# A nanobody against a bacterial methylated-DNA–[protein]-cysteine S-methyltransferase

Target sequence (possibly one domain of the enzyme): MKKYPPFYQKAWKACMTIPPGQTRSYKWLAARAGNPKAARAAAIAMKNNPFAPLVPCHRVIRSDGSLGGYSGPGGIKRKMRLLRKESQRKKSNQ

Starting nanobody (numbered sequentially along the chain): QVQLVESGGGLVQVGGSLRLSCVVSGSTISGKLMGWYRQAPGKRREMVADILNKDYIEYAGSVKGRFTISRDNAKKTSYLQMNNVKPEDTGVYYCRLIPFRVYWGQGTQVTVSS

Co-folded model of the target and the binder:
């Protein structure tokens, strides 16, 4: 992690704090990483995440609540399935 | 703020059809993951169908070929078309939305009678 830009490191560490069954925006992530106006840079950090699945980038979505852009043929489909599975776990905590 | 209201439930004969609706208020639905779940008496709530858009739809194996999920983003509504219903389809059907947290509706009862 040390060889990456400090902003990326902070963004990845903030991403690791998102619990299963919850999501946060790229704007939230940018603010937690120390630059609340850098939502696009936070999105690039998630796209270039070298630590999946330890850094759970599937839990980061757009500020309007949409799942975000298409990152490849399996990308958005995998994001959908992971979020669905995590939403079912949250039912057990009732 | 965000609310999901299911409707269209009721009594339906085995082999019959029923259309459920889920209207979302307090949020847009475009680009967000919506789904339908059901809970029969004495059973856990189970996934029935998930939809992101026309290209990303998933069904439980038990309903594949019989149920169709759809959405109308302008009306902030998701639909579940239930065809060829079976007694095991009886239960409370819940709509679910995933933005930043999971939102659930109150549920609508579907009862399949022989």
């Amino acid at each position: 992690m040390k060889k990456y830009p400090p902003f990326y490191q902070k963004a990845w560490k903030a991403c690791m704090t998102i619990p299963p069954g919850q999501t946060r925006s790229y704007k939230w992530l940018a603010a937690r990483a120390g630059n609340p106006k850098a939502a696009r840079a936070a999105a690039i950090a998630m796209k270039n995440n070298p630590f999946a699945p330890l850094v759970p980038c599937h839990r980061v979505i757009r500020s309007d609540g949409s799942l975000g852009g298409y990152s490849g043929p399996g990308g958005i489909k995998r994001k959908m399935r992971l979020l669905r599975k995590e939403s079912q776990r949250k039912k057990s905590n009732q | 703020q965000v609310q999901l209201v299911e409707s269209g439930g009721g009594l339906v004969q085995v082999g019959g059809s029923l259309r459920l609706s889920c209207v979302v208020s307090g949020s847009t639905i475009s680009g967000k993951l919506m789904g339908w779940y059901r809970q029969a008496p004495g059973k856990r709530r189970e996934m029935v169908a998930d939809i992101l858009n026309k290209d990303y739809i998933e069904y439980a194996g038990s309903v594949k070929g019989r149920f169709t999920i759809s959405r109308d983003n302008a009306k902030k509504t998701s639909y579940l078309q239930m065809n060829n219903v079976k007694p095991e389809d009886t239960g409370v059907y819940y709509c679910r939305l995933i933005p930043f947290r999971v939102y659930w509706g109150q549920g609508t009862q579907v009862t399949v009678s022989s």

All structures and outcomes here were computed by a prediction model, not measured, and real binding may differ.

## Loop contacts across the interface

The first design was Lys32→Asn/Tyr56→Arg. In CDR1, Lys32 had hydrogen-bonded to the backbone of target Asp64 and lain against Gly65. In CDR2, Tyr56 had covered target Ile76, Lys77 and Met80. Predicted affinity declined sharply, and the starting nanobody remained the template for further changes. No reliable pose emerged, and either change could have been responsible.

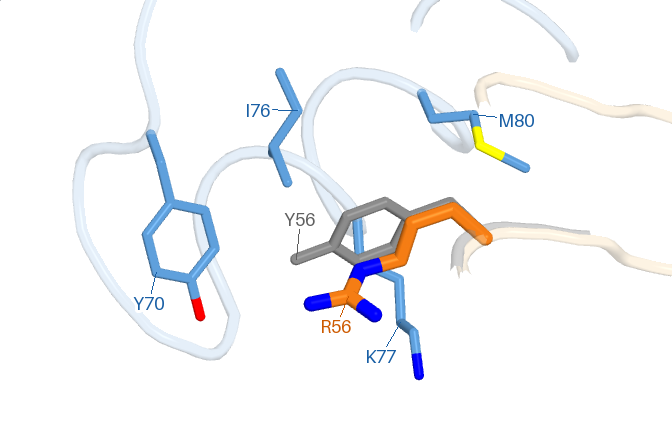
Tyr56→Arg is overlaid on the earlier pose near target Ile76, Lys77 and Met80, with the old side chain gray, the new one orange and the target blue. Throughout, dashed lines are the polar contacts of just the one model drawn; a bond that most other predictions lack is treated as absent in the text.

Next came Arg96→Met/Phe100→Trp in CDR3. Arg96 had grazed target Arg84 and Ser87, while Phe100 had made backbone hydrogen bonds with target Thr23 and nestled against Arg24, Ser25, Ile61, Ser63 and Gly65. The pair left an equally good binder in the model and was not kept. Met96 made no lasting contact, but Trp100 preserved all of phenylalanine's, suggesting room for a larger ring.

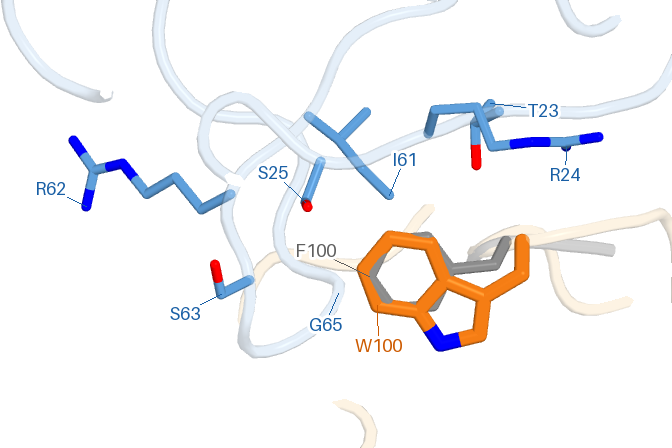
Phe100→Trp is shown with target Thr23, Arg24, Ser25, Ile61, Ser63 and Gly65.

Ile98→Val shortened a CDR3 side chain that had rested on target Leu83. The complex was expected to form less readily. Its pose was uncertain, but valine may have been too short to reach the target helix.

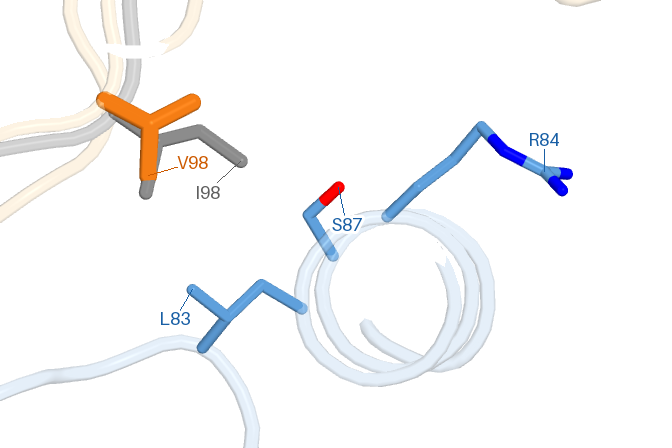
Ile98→Val is shown with target Leu83, Arg84 and Ser87.

Leu52→Trp enlarged the CDR2 residue lying on target Leu67, Ile76 and Met80. According to the prediction, this design bound worse than the template. Tryptophan touched the same three residues, so its bulk may have crowded this hydrophobic patch without adding partners.

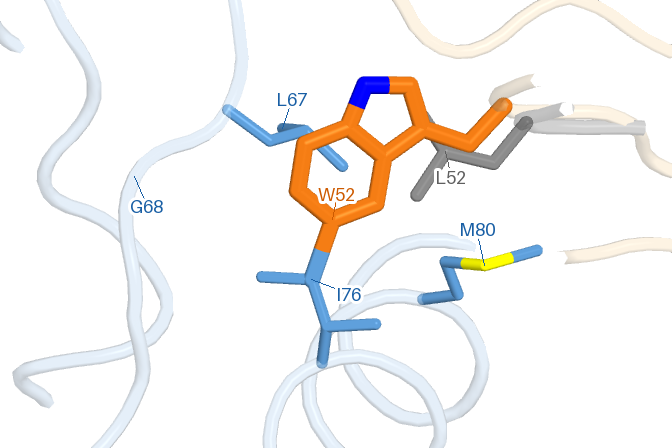
Leu52→Trp is shown with target Leu67, Gly68, Ile76 and Met80.

Lys32→Tyr alone replaced the lysine beside target Asp64 and Gly65. The computed outcome was a large loss of binding, with no dependable pose. A slender, positive side chain probably suited this acidic turn better than a rigid ring.

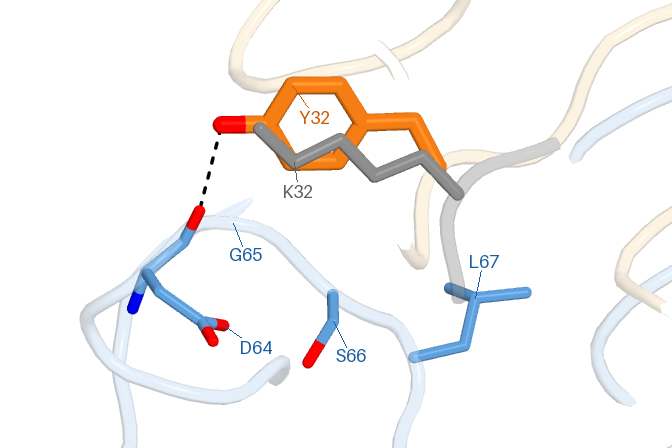
Lys32→Tyr is shown with target Asp64, Gly65, Ser66 and Leu67.

Asp50→Val/Phe100→Leu removed CDR2's Asp50 salt bridge to target Arg84 and the ring beside target Ile61. It brought a steep decline in predicted binding. The model could not place the binder confidently, and losing either the charge or the ring might explain that.

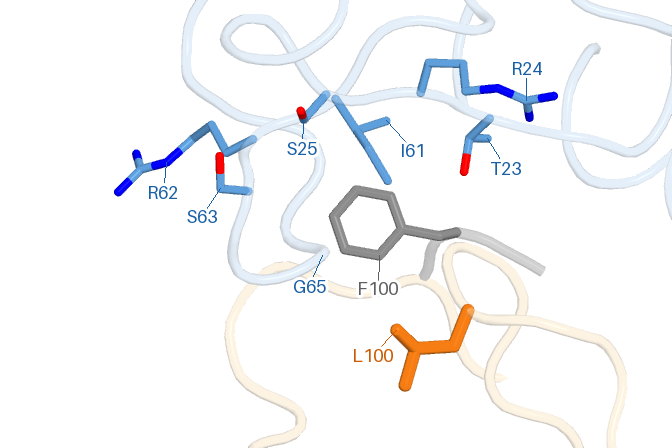
Phe100→Leu is shown with target Thr23, Arg24, Ser25, Ile61, Ser63 and Gly65.

Lys32→Arg/Asp50→Glu kept the charges facing target Asp64 and Arg84 but lengthened both side chains. Modelled affinity fell steeply, and no convincing pose was found. Preserving charge was apparently not enough, so shape may have mattered at one or both positions.

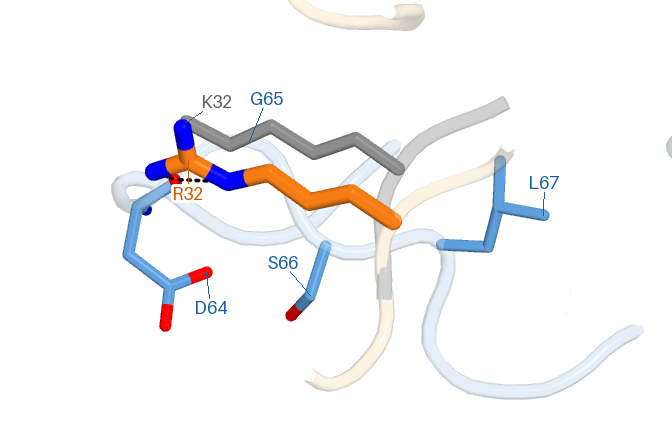
Lys32→Arg is shown with target Asp64, Gly65, Ser66 and Leu67.

## CDR2 and CDR3 along the target helix

Tyr56→Asn/Arg96→Ser shrank the residue covering target Ile76, Lys77 and Met80 and the one skimming Arg84 and Ser87. The result was a stronger predicted binder, which became the template. Asn56 hydrogen-bonded to target Lys77 and still touched Met80, while Ser96 had no stable partner. A compact amide may have suited the lysine, though neither change was tested alone.

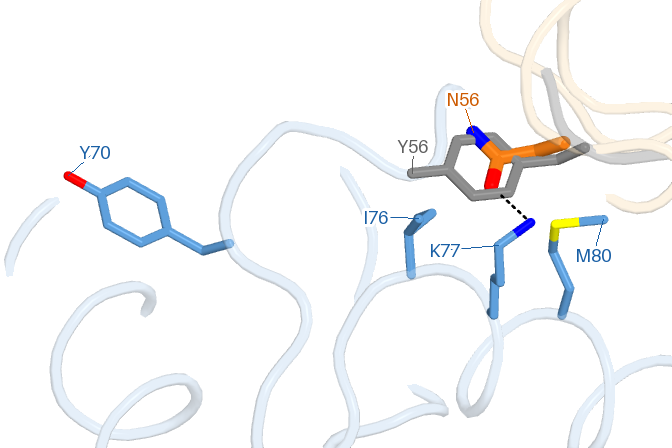
Tyr56→Asn is shown with target Tyr70, Ile76, Lys77 and Met80.

Leu52→Gly/Ile98→Gln followed. Leu52 had sat on target Leu67, Ile76 and Met80, while Ile98 by now only brushed target Gly65, Leu67, Leu83 and Ser87. The complex was predicted to form more readily, and both changes were carried forward. The new residues made only faint contact, but binder Leu33 reached target Leu83, binder Asn53 hydrogen-bonded to the backbone of target Gly68, and binder Asn56 met target Ile76. Removing bulk may have let neighboring residues settle closer.

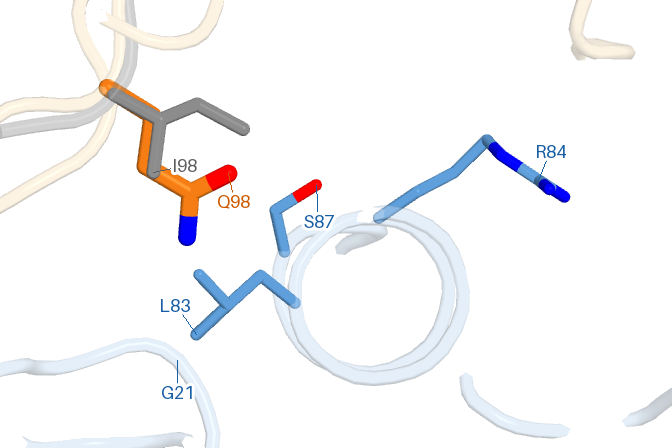
Ile98→Gln is shown with target Gly21, Leu83, Arg84 and Ser87.

Pro99→Thr changed a CDR3 residue that lay against target Gly65 and bonded through its backbone to Thr23. In the prediction, this design bound better and took over as the template. Thr99 kept both contacts, and binder Gln98 gained a hydrogen bond to the backbone of target Leu83, although Phe100 lost its backbone pairing with target Thr23. Freed from proline's ring, the loop may have adjusted its fit.

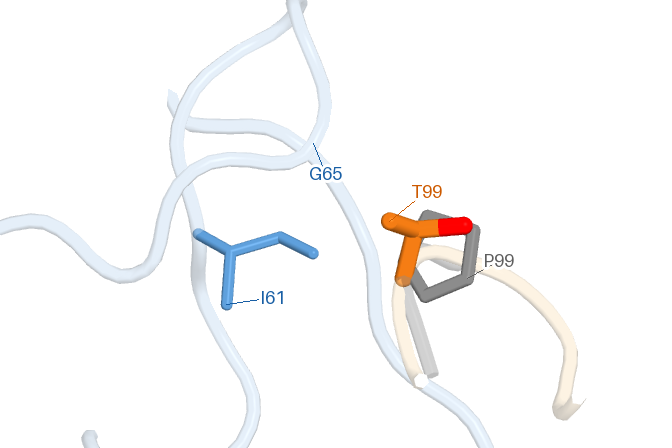
Pro99→Thr is shown with target Ile61 and Gly65.

Asn56→Leu put a hydrophobic side chain where asparagine had touched target Ile76. The outcome was a loss of predicted binding. Leu56 contacted both target Ile76 and Lys77, so the contacts did not explain the loss. This position may have preferred a small polar group.

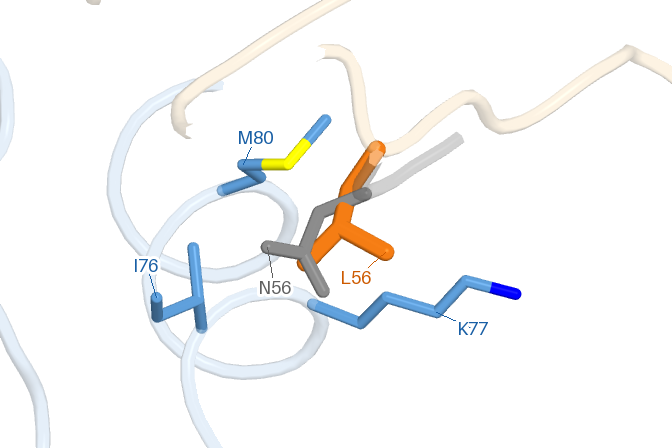
Asn56→Leu is shown with target Ile76, Lys77 and Met80.

In Gly31→Arg/Asn56→Arg/Ile57→Val, the original Gly31 had paired backbones with target Leu67, Asn56 had touched target Ile76, and the Ile57 backbone had bonded to target Lys77. Together the changes produced a decline in computed binding. All three contacts survived, and Arg31 added a salt bridge to target Asp64. Repulsion between binder Arg56 and target Lys77 was one possible cost.

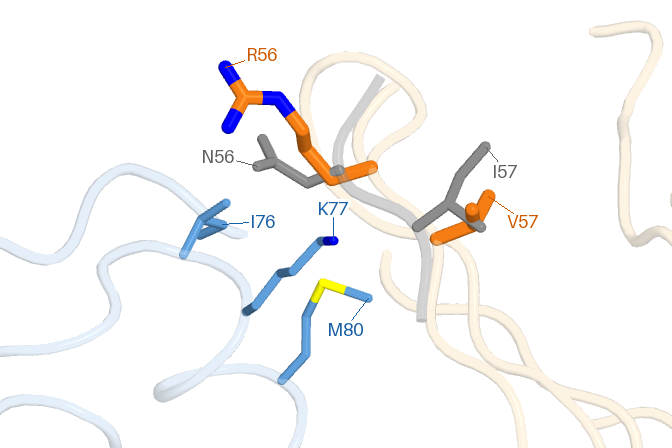
Asn56→Arg/Ile57→Val is shown with target Ile76, Lys77 and Met80.

Asp55→Gly removed a CDR2 side chain with no persistent target contact. Predicted affinity held steady, and the template was retained. Gly55 also made no lasting contact, suggesting that this position contributed little.

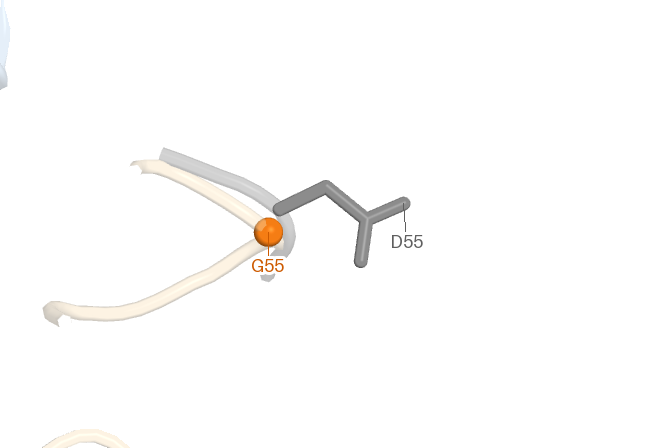
Asp55→Gly is shown with no target residue close enough to draw.

## The aromatic site, the basic patch and CDR1

Asn56→Asp/Phe100→Gly altered the contact with target Ile76 and removed the ring lying among target Thr23, Arg24, Ser25, Ile61, Ser63 and Gly65. This left a much weaker binder in the model, without a trustworthy pose. Losing so broad a contact was the likelier cause, though Asp56 could have contributed.

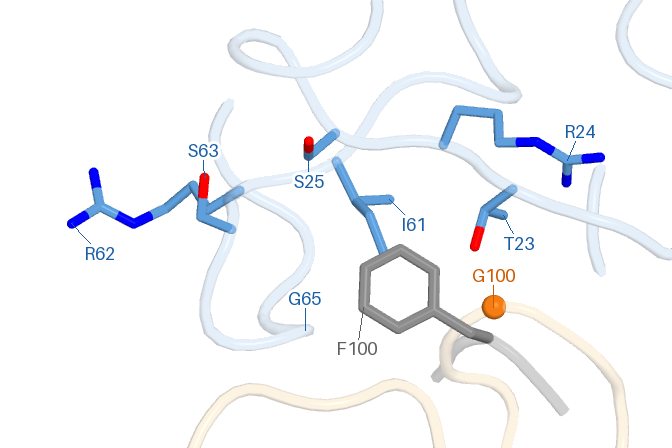
Phe100→Gly is shown with target Thr23, Arg24, Ser25, Ile61, Ser63 and Gly65.

Asp50→Glu/Ile51→Val/Ser96→Arg came next. Asp50 had formed a salt bridge with target Arg84, Ile51 had grazed target Met80, and Ser96 had lacked a partner. The complex was expected to form more readily, making this the new template. Glu50 kept the bridge and also packed against target Arg84, Val51 still grazed Met80, and the restored Arg96 hydrogen-bonded to target Ser87. Longer reach at positions 50 and 96 plausibly helped. Glu50's presence here also cast suspicion on Arg32 in the earlier Lys32→Arg/Asp50→Glu design, although the templates differed.

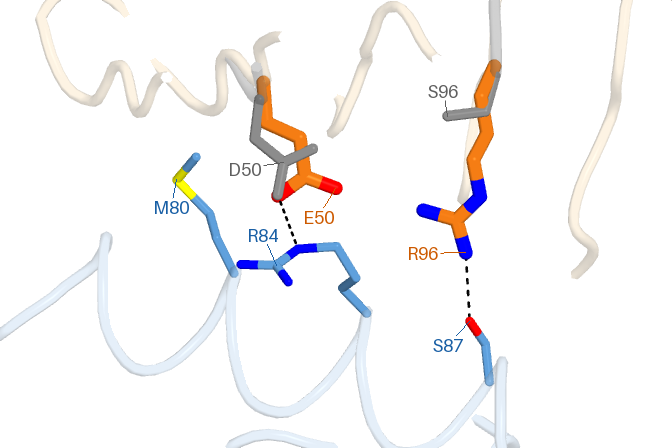
Asp50→Glu/Ser96→Arg is shown with target Met80, Arg84 and Ser87.

Gly52→Leu/Gln98→Ile/Thr99→Ser restored two starting residues and trimmed a third. Gly52 had skimmed target Leu67 and Met80, Gln98 had rested on target Leu83, and Thr99 had touched target Thr23 and Gly65. The model predicted worse binding than for the template. Ile98 kept target Leu83, but Ser99 lost target Gly65. Leu52 regained its hydrophobic patch while binder Asn53 and Asn56 lost target Ile76, again suggesting that bulk at position 52 displaced its neighbors.

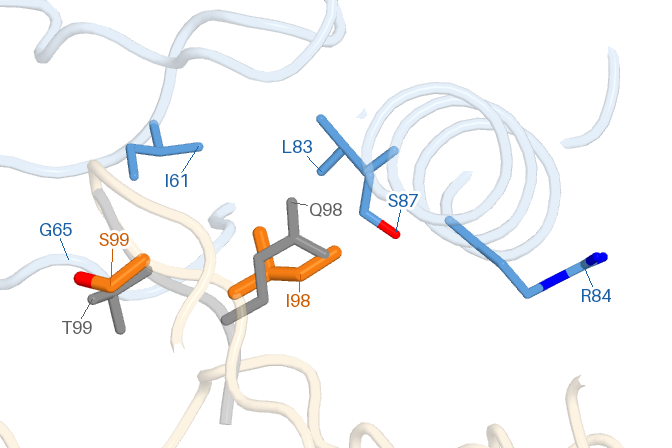
Gln98→Ile/Thr99→Ser is shown with target Ile61, Gly65, Leu83, Arg84 and Ser87.

Gly31→Val/Leu33→Trp enlarged two CDR1 residues. Gly31 had paired backbones with target Leu67, and Leu33 had lain on target Met80 and Leu83. The predicted outcome was a large loss of binding, with no settled pose. Branched valine may have disturbed the backbone pairing, or tryptophan may have overfilled leucine's space.

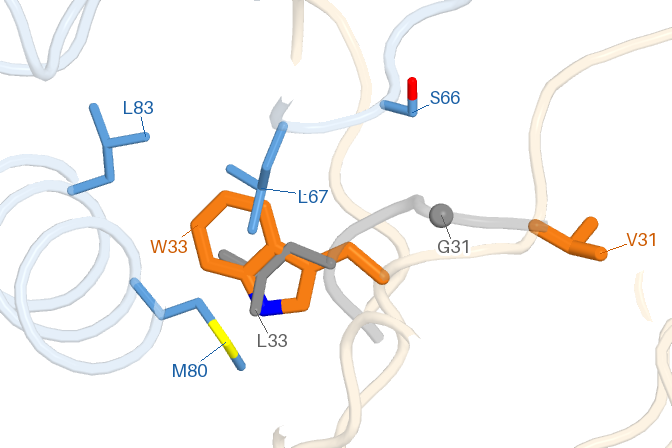
Gly31→Val/Leu33→Trp is shown with target Ser66, Leu67, Met80 and Leu83.

## What this target wants from a binder

The best design carried Asp50→Glu/Ile51→Val/Leu52→Gly/Tyr56→Asn/Ile98→Gln/Pro99→Thr relative to the start. It had a confidently modelled interface and was predicted to bind far better than the starting nanobody.

Final sequence: QVQLVESGGGLVQVGGSLRLSCVVSGSTISGKLMGWYRQAPGKRREMVAEVGNKDNIEYAGSVKGRFTISRDNAKKTSYLQMNNVKPEDTGVYYCRLQTFRVYWGQGTQVTVSS

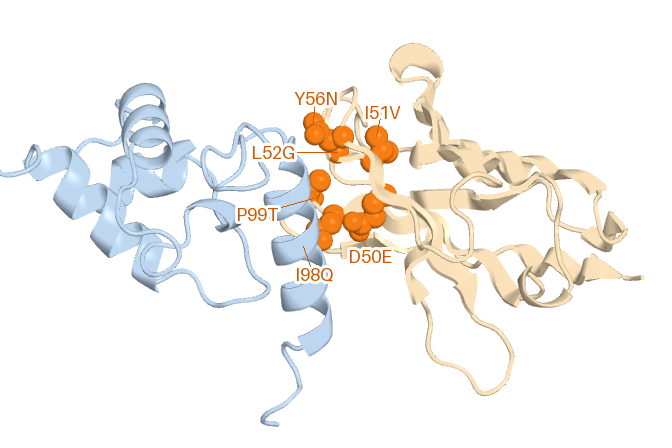
The final complex is shown with the target pale blue, the binder pale orange and side chains that differ from the start as orange spheres.

Against the target's loops, the predictions favored binder Gly31 pairing with Leu67, Lys32 beside Asp64, Thr99 against Gly65, and an aromatic residue at position 100 spanning Thr23 to Ser25 and Ile61.

Along the target helix, they favored acidic binder residues, Glu50 and Glu58, facing Arg84 and Arg81, with Leu33 on Met80 and Leu83. They also favored a minimal residue at binder position 52, compact polar Asn53 and Asn56 beside target Ile76, and the longer Arg96 and Gln98 reaching target Ser87 and Leu83. Several of these preferences rested on combined changes.

The predictions argued against replacing Lys32, removing the ring at 100 or the acid at 50, shortening 98 to valine, enlarging 31 and 33 together, or placing tryptophan at 52 or leucine or arginine at 56.